Student: Our target is a four helix bundle protein from Gemmatimonadota: MLPPVAPYERLAAWRLSYRLVLGVYDATDDFPKHELYGLTSQARRAAFSVVANIAEGSAKRGGPEFRRYLDVALGSITELEVALLLARDRRYLTVESWTALERLRNHAGAVLWRLYQAISRHGHQKP

The starting binder is a nanobody, numbered sequentially along its chain: EVQLVESGGGVVQPGGSLRLSCVASRITLRIRGAAWYRQTPGNQRDWLATILYYDIIAYADSVKGRFTVSRDNAKNTVYLQMNSLRPEDTALYYCRDARGRYWGQGTLVTVSS

In silico complex, binder last:
Amino acid sequence: MLPPVAPYERLAAWRLSYRLVLGVYDATDDFPKHELYGLTSQARRAAFSVVANIAEGSAKRGGPEFRRYLDVALGSITELEVALLLARDRRYLTVESWTALERLRNHAGAVLWRLYQAISRHGHQKP
Amino acid sequence: EVQLVESGGGVVQPGGSLRLSCVASRITLRIRGAAWYRQTPGNQRDWLATILYYDIIAYADSVKGRFTVSRDNAKNTVYLQMNSLRPEDTALYYCRDARGRYWGQGTLVTVSS
Repeated sequence: MLPPVAPYERLAAWRLSYRLVLGVYDATDDFPKHELYGLTSQARRAAFSVVANIAEGSAKRGGPEFRRYLDVALGSITELEVALLLARDRRYLTVESWTALERLRNHAGAVLWRLYQAISRHGHQKP
Repeated sequence: EVQLVESGGGVVQPGGSLRLSCVASRITLRIRGAAWYRQTPGNQRDWLATILYYDIIAYADSVKGRFTVSRDNAKNTVYLQMNSLRPEDTALYYCRDARGRYWGQGTLVTVSS
């Protein structure tokens, strides 16, 4: 018997972000060793923060708490954008590999933003 | 030595289809990823498509919807399916690993009446 699917696995934002974090870990494996505790660590941390905050937020009771975690995830998506841009400009990524990762990041961010808006619209108002 | 070998080029009429293959030796394309380019005489190589680990895929706007990249990891092979071919698709087609170190020698595609 297969184990049940965790609730966050049903969220498109989570599935795209999980694929993104796997892509980021793979892409950063060949970064220079002097970046291990620099750009490599920063990119991986930002990517992991996205997927982790979506999952943790989905386990909280109520929309306001979920939105708080989604807001952190949205910030981490942007932090990852900067890390990937720098990796491209430092030539740690080819432009073509950067393009593939950046398009996935942008897609994950758009879906995450729609999830955030959907939670905000359903009676969880912030002035 | 590391080799990338393209095949599947040929002559095809407008509107036709071809499938290009890129087979690697001494590197694993599943892990490194691959990209497709093409070149016409007197021009730089134009990027067409990239496939990374975990099927992270991107296409150039000029071929999106007509070209599809895929892979067969058991054969260490990446494919470019080209549909609705046009005379302007006539070019030498190249495979490159996605980390940007190795190029194939190219396979010629000619689209003409």

How does it sit?

Tutor: Its CDR2 lies across the target's helices, from Arg19 and Leu22 to Ala100 and Leu104. CDR3 reaches the target's Asp26, Asp30, Thr94 and Ser97, while framework residues Tyr37 and Trp47 meet its Glu96. All structures and effects of edits here are computed, not measured. Each candidate is compared with the reference, the best design so far.

Student: What happens with Thr50→Lys and Asp55→Lys in CDR2, plus Ala98→Thr and Arg99→His in CDR3?

Tutor: They are predicted to diminish binding sharply, leaving no reliable pose. The binder's Arg99 forms salt bridges with target Asp26 and Asp30, which mostly neutral histidine would struggle to replace. Any of these edits could contribute, though.

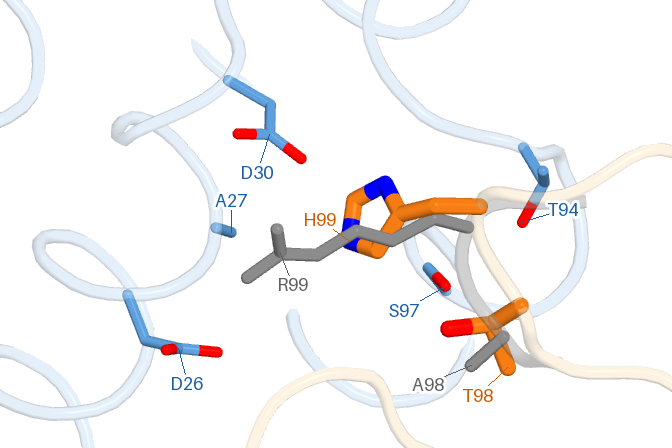
Arg99→His and Ala98→Thr, overlaid on the reference pose near target Asp26, Asp30 and Ser97, with old side chains gray, new ones orange and target residues blue. Each close-up shows one of several predicted models, with close polar atoms joined by dashes; the text counts only contacts that most of the models share.

Student: And Leu52→Val, Ala58→Trp, Tyr59→Gln and Arg99→Tyr?

Tutor: Expect greatly reduced affinity, with placement uncertain. In the reference, binder Leu52 and Ala58 both rest against target Ala100. Shortening one and enlarging the other may spoil that fit, while tyrosine removes the charge at 99.

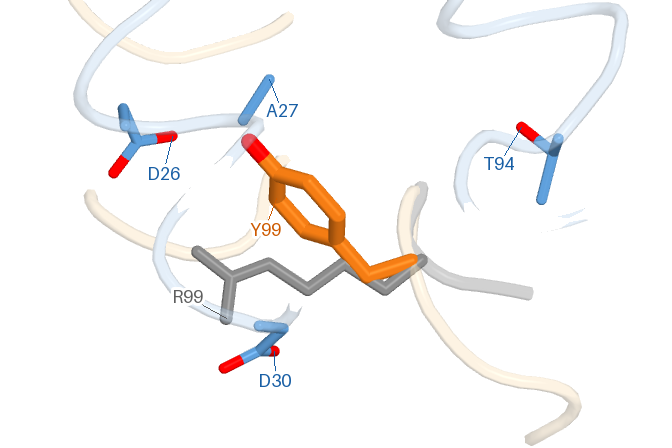
Arg99→Tyr, overlaid on the reference pose near target Asp26 and Asp30.

Student: What about Leu52→Gln, Tyr54→Lys and Ile56→Leu, all in CDR2?

Tutor: Predicted binding diminishes steeply, and no dependable pose emerges. The original residues cover the target's Leu101, Leu22 and Leu104, respectively. Polar glutamine and charged lysine plausibly suit those greasy surfaces poorly.

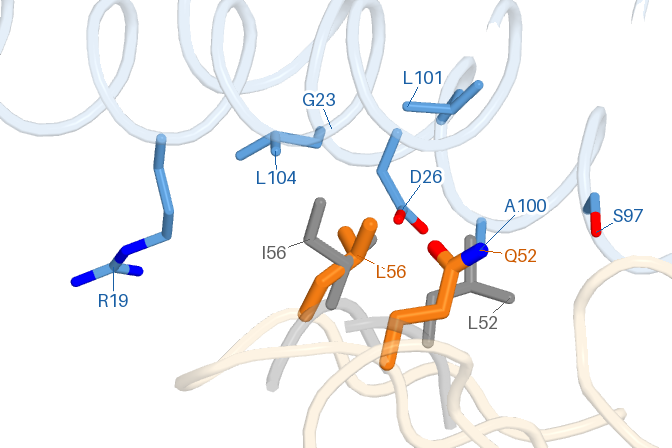
Ile56→Leu and Leu52→Gln near target Ala100, Leu101 and Leu104.

Student: How do Thr50→Tyr, Tyr53→Asn, Ala58→Leu and Tyr59→Asp fare?

Tutor: This candidate is expected to reduce affinity severely, and its docking is unresolved. Binder positions 50 and 58 both gain bulk near target Ala100, possibly crowding it. The binder also gives up the Tyr53 ring that lies against target Asp26.

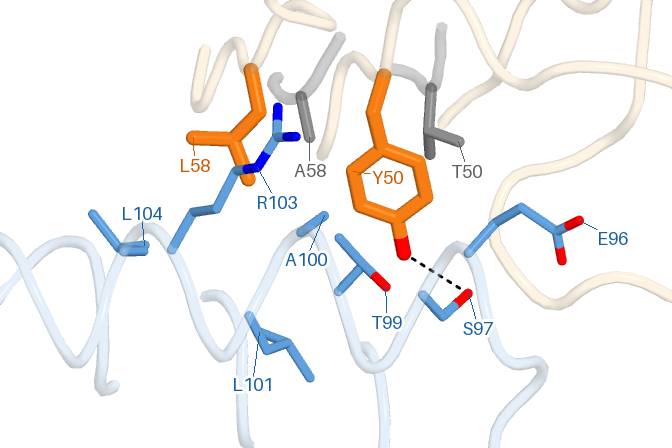
Ala58→Leu and Thr50→Tyr near target Glu96, Thr99 and Ala100.

Student: Suppose we take Tyr53→Lys, Tyr54→Trp and Ile56→Met?

Tutor: A large drop in binding is predicted, without a trustworthy pose. Lysine could complement target Asp26, but reshaping the side chains that cover target Leu22 and Leu104 may outweigh that.

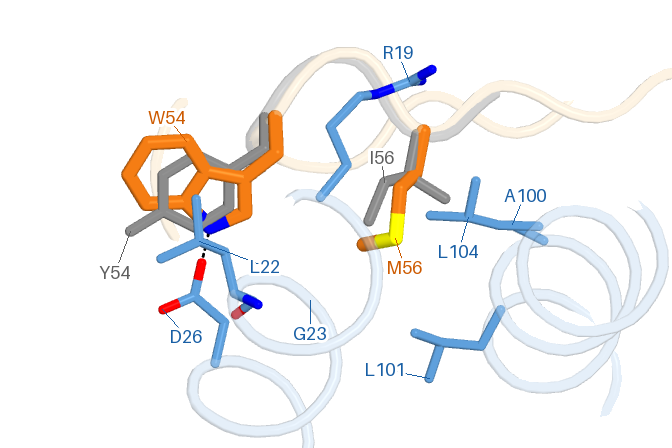
Ile56→Met and Tyr54→Trp near target Leu22 and Leu104.

Student: What does Thr28→Ser do in CDR1?

Tutor: Expected affinity stays about the same, so the reference stands. Neither side chain makes lasting contact with the target. The hydrogen bond from binder Asp55's backbone to target Arg19 disappears, apparently at little cost.

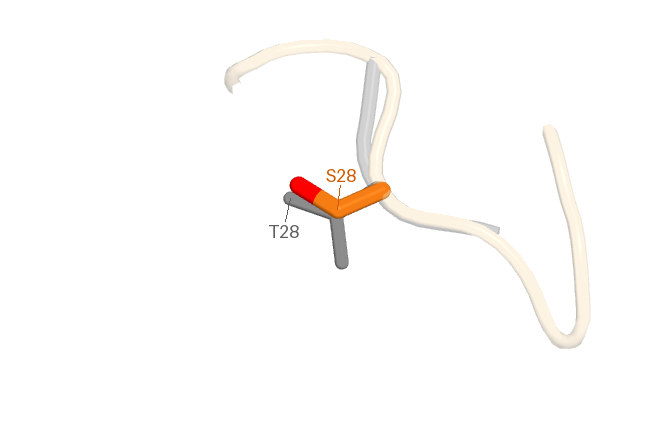
Thr28→Ser, with no target residue close enough to draw.

Student: And Tyr54→Arg, Asp55→Asn, Arg99→Tyr and Gly100→Asp?

Tutor: Together they are predicted to diminish binding heavily, with no convincing pose. Charge may matter: the binder puts an arginine near target Arg19, removes one beside target Asp30, and adds an acid where glycine just brushes target Thr94.

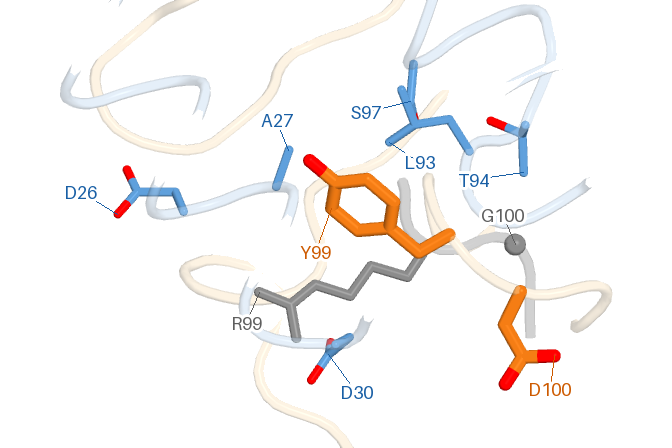
Arg99→Tyr and Gly100→Asp near target Asp26, Asp30 and Thr94.

Student: What about Ala58→Tyr alone?

Tutor: That edit is expected to reduce affinity drastically, leaving the pose undetermined. The binder's alanine sits against target Ala100, and a ring probably cannot fit. The candidates carrying tryptophan or leucine here are consistent with that reading.

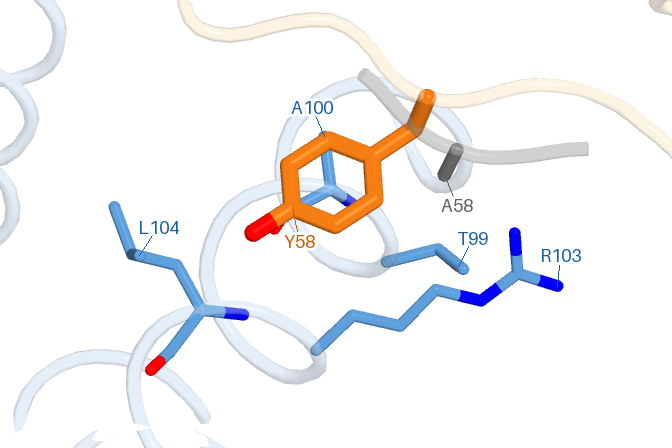
Ala58→Tyr near target Thr99, Ala100 and Arg103.

Student: And Thr50→His by itself?

Tutor: Binding is predicted to diminish greatly, again without a settled pose. The binder's threonine only grazes target Glu96 and Ala100, but light contact need not mean spare room. Histidine, lysine and tyrosine may all be too large here.

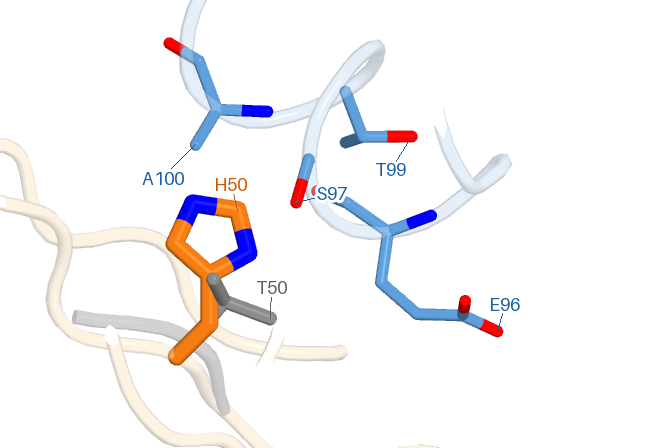
Thr50→His, overlaid on the reference pose near target Glu96 and Ala100.

Student: How about Asp55→Gln, Ile56→Trp, Tyr59→Ala and Arg99→His?

Tutor: Expected affinity is much reduced, and the arrangement is unclear. Binder Tyr59 bonds to target Arg103 through its backbone, which alanine retains. Tryptophan's bulk beside target Leu104 and the lost charge at binder position 99 are likelier suspects.

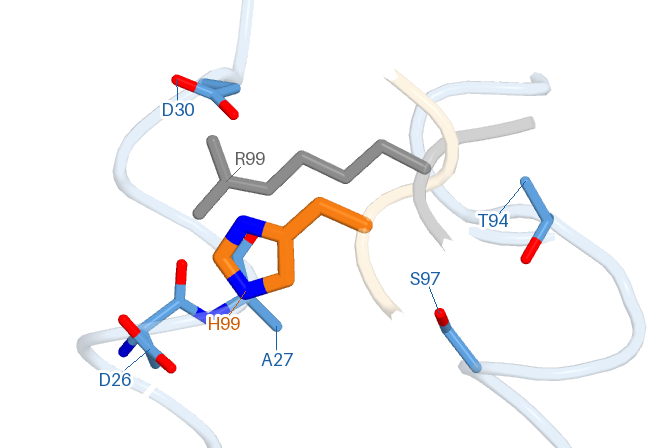
Arg99→His near target Asp26 and Asp30.

Student: What follows from Leu52→Asn, Tyr54→Val, Asp55→Gln and Tyr59→Glu?

Tutor: The prediction is strongly diminished binding and no credible pose. Asparagine and valine would probably cover target Leu101 and Leu22 less well than the binder's leucine and tyrosine do.

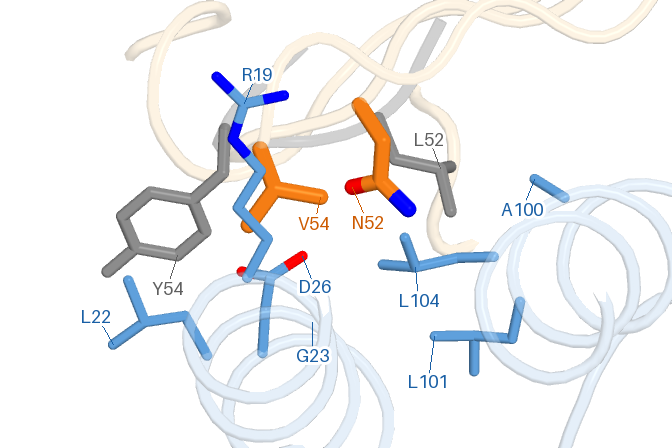
Tyr54→Val and Leu52→Asn near target Leu22, Ala100 and Leu101.

Student: What does Ile56→Met do on its own?

Tutor: It is expected to reduce affinity sharply, with no reliable placement. The binder's isoleucine nestles against target Ala100 and Leu104. Methionine is also hydrophobic, but flexible and unbranched, which suggests that shape matters here.

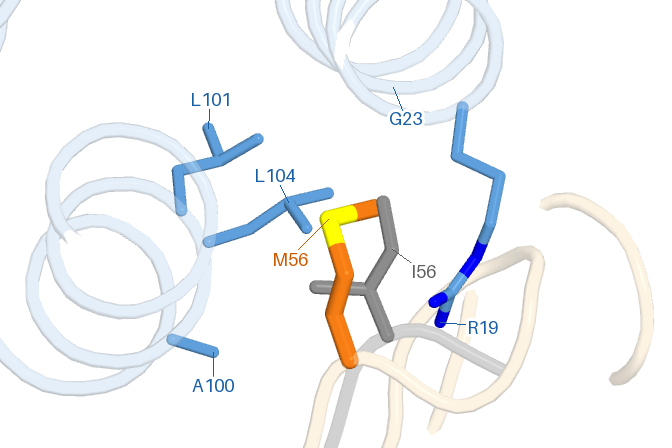
Ile56→Met near target Ala100, Leu101 and Leu104.

Student: And Leu52→Trp, Asp55→Glu, Ile56→Val and Ala98→Thr?

Tutor: These are predicted to diminish binding severely, and the pose is in doubt. Tryptophan may overfill the space by target Ser97 and Leu101, while valine may fall short of target Leu104. Their effects cannot be separated.

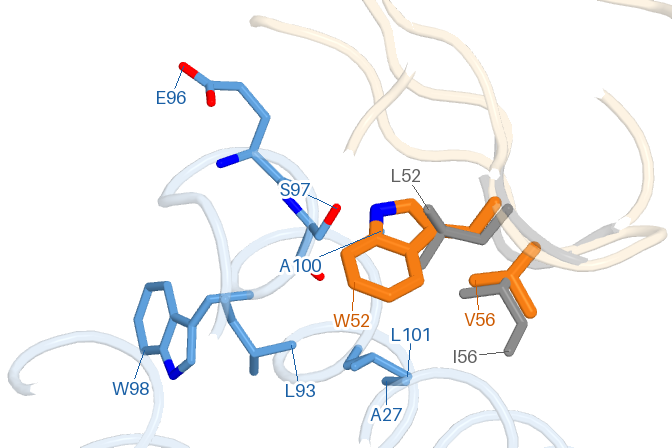
Ile56→Val and Leu52→Trp, overlaid on the reference pose near target Ser97, Ala100 and Leu101.

Student: What about Ile31→Gly in CDR1?

Tutor: It is predicted to boost binding, and this candidate becomes the reference. Both residues merely skim target Asp26, which loses its packing with binder Tyr53 and its salt bridge with binder Arg99. The contacts do not explain the gain.

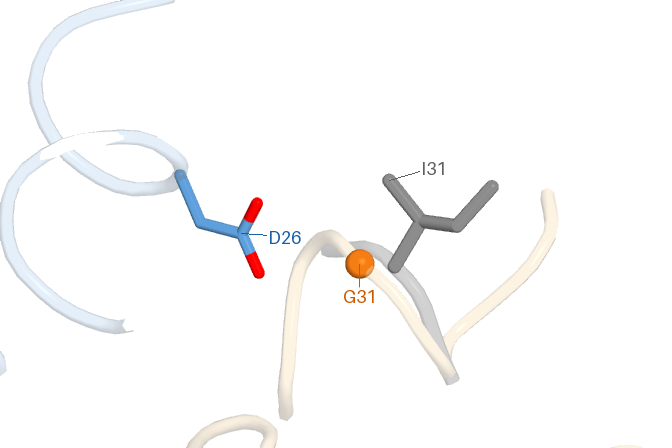
Ile31→Gly near target Asp26.

Student: With that carried forward, how does Ile56→Tyr fare?

Tutor: A major reduction in affinity is expected, with no firm pose. The binder's isoleucine now touches target Ala100, Leu101 and Leu104. Like methionine, tyrosine seems the wrong shape for this patch.

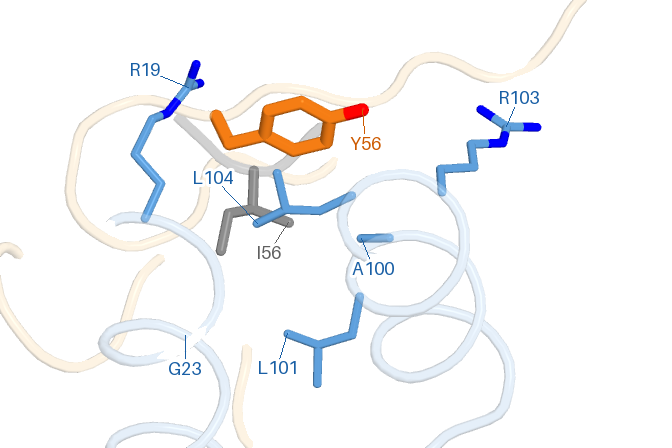
Ile56→Tyr near target Ala100, Leu101 and Leu104.

Student: And Arg32→Lys, Tyr53→Arg, Ala98→Ser and Arg99→Lys, across all three CDRs?

Tutor: They are expected to enhance affinity, and all pass into the reference. Binder Lys32 forms a salt bridge with target Asp30, and Arg53 with target Asp26, where their predecessors made only glancing contact. Binder Tyr54 also gains packing against that Asp26.

The binder's Lys99 keeps the bridge to target Asp30, while its hydrogen bond shifts from the backbone of target Asp26 to that of Ala27. Binder Ser98 preserves the backbone bonds to target Thr94 and Ser97. Better charge pairing plausibly helps, though no single edit can take the credit.

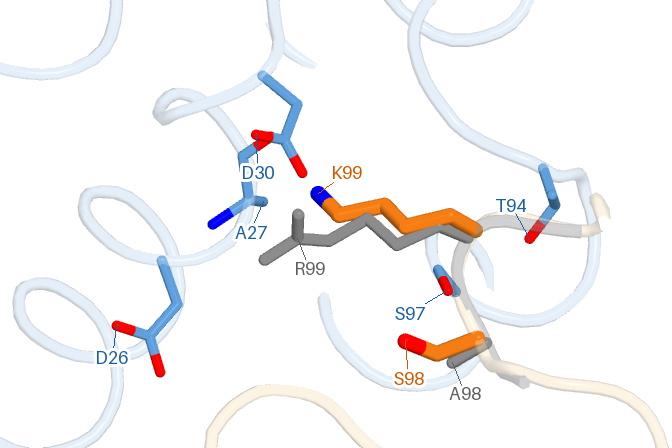
Arg99→Lys and Ala98→Ser near target Asp30, Thr94 and Ser97.

Student: What about Gly31→Leu, Ile57→Leu and Arg101→Lys?

Tutor: This combination is predicted to boost binding and is kept. Binder position 31 loses its faint touch on target Asp26, 57 still only brushes target Ala100 and Arg103, and 101 has no lasting target contact either way. The contacts offer no explanation, and leucine's presence at 31 argues against a simple need for smallness there.

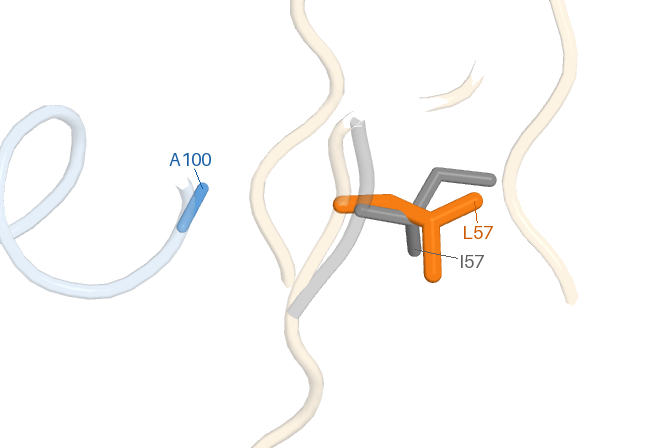
Ile57→Leu near target Ala100.

Student: Which design is best overall?

Tutor: That candidate, with a confidently modelled interface and far stronger predicted binding than the start: EVQLVESGGGVVQPGGSLRLSCVASRITLRLKGAAWYRQTPGNQRDWLATILRYDILAYADSVKGRFTVSRDNAKNTVYLQMNSLRPEDTALYYCRDSKGKYWGQGTLVTVSS

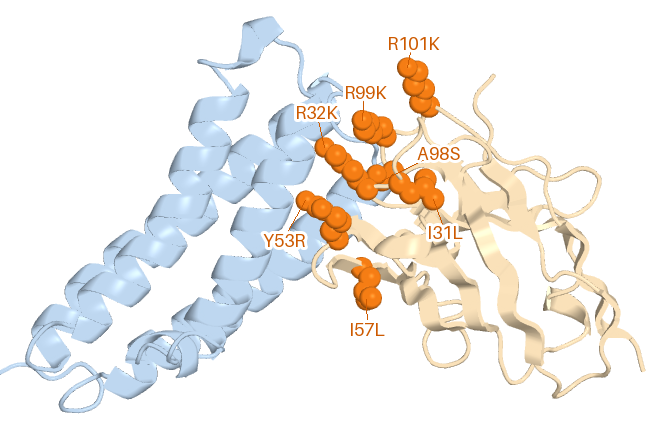
The final complex, with the target pale blue, the binder pale orange and side chains that differ from the start as orange spheres.

Student: So what does this target want from a binder?

Tutor: The predictions favor a closely fitted hydrophobic CDR2 with positive charges alongside. Binder Leu52 and Ile56 cover the target patch of Ala100, Leu101 and Leu104, and binder Tyr54 covers target Leu22, Gly23 and Asp26. The target's acidic Asp26, Asp29 and Asp30 pair with the binder's Arg53, Lys32 and Lys99.

Framework Tyr37 and Trp47 hold target Glu96. Backbone hydrogen bonds link binder positions 54 and 55 to target Arg19, and a small residue at 98 to target Thr94 and Ser97.

The clearest things to avoid, judging from single edits, are bulk at binder positions 50 and 58 and replacing Ile56 with methionine or tyrosine. Changing Leu52 or Tyr54, or removing the charge at 99, also looks unfavorable, though that evidence comes only from combined edits.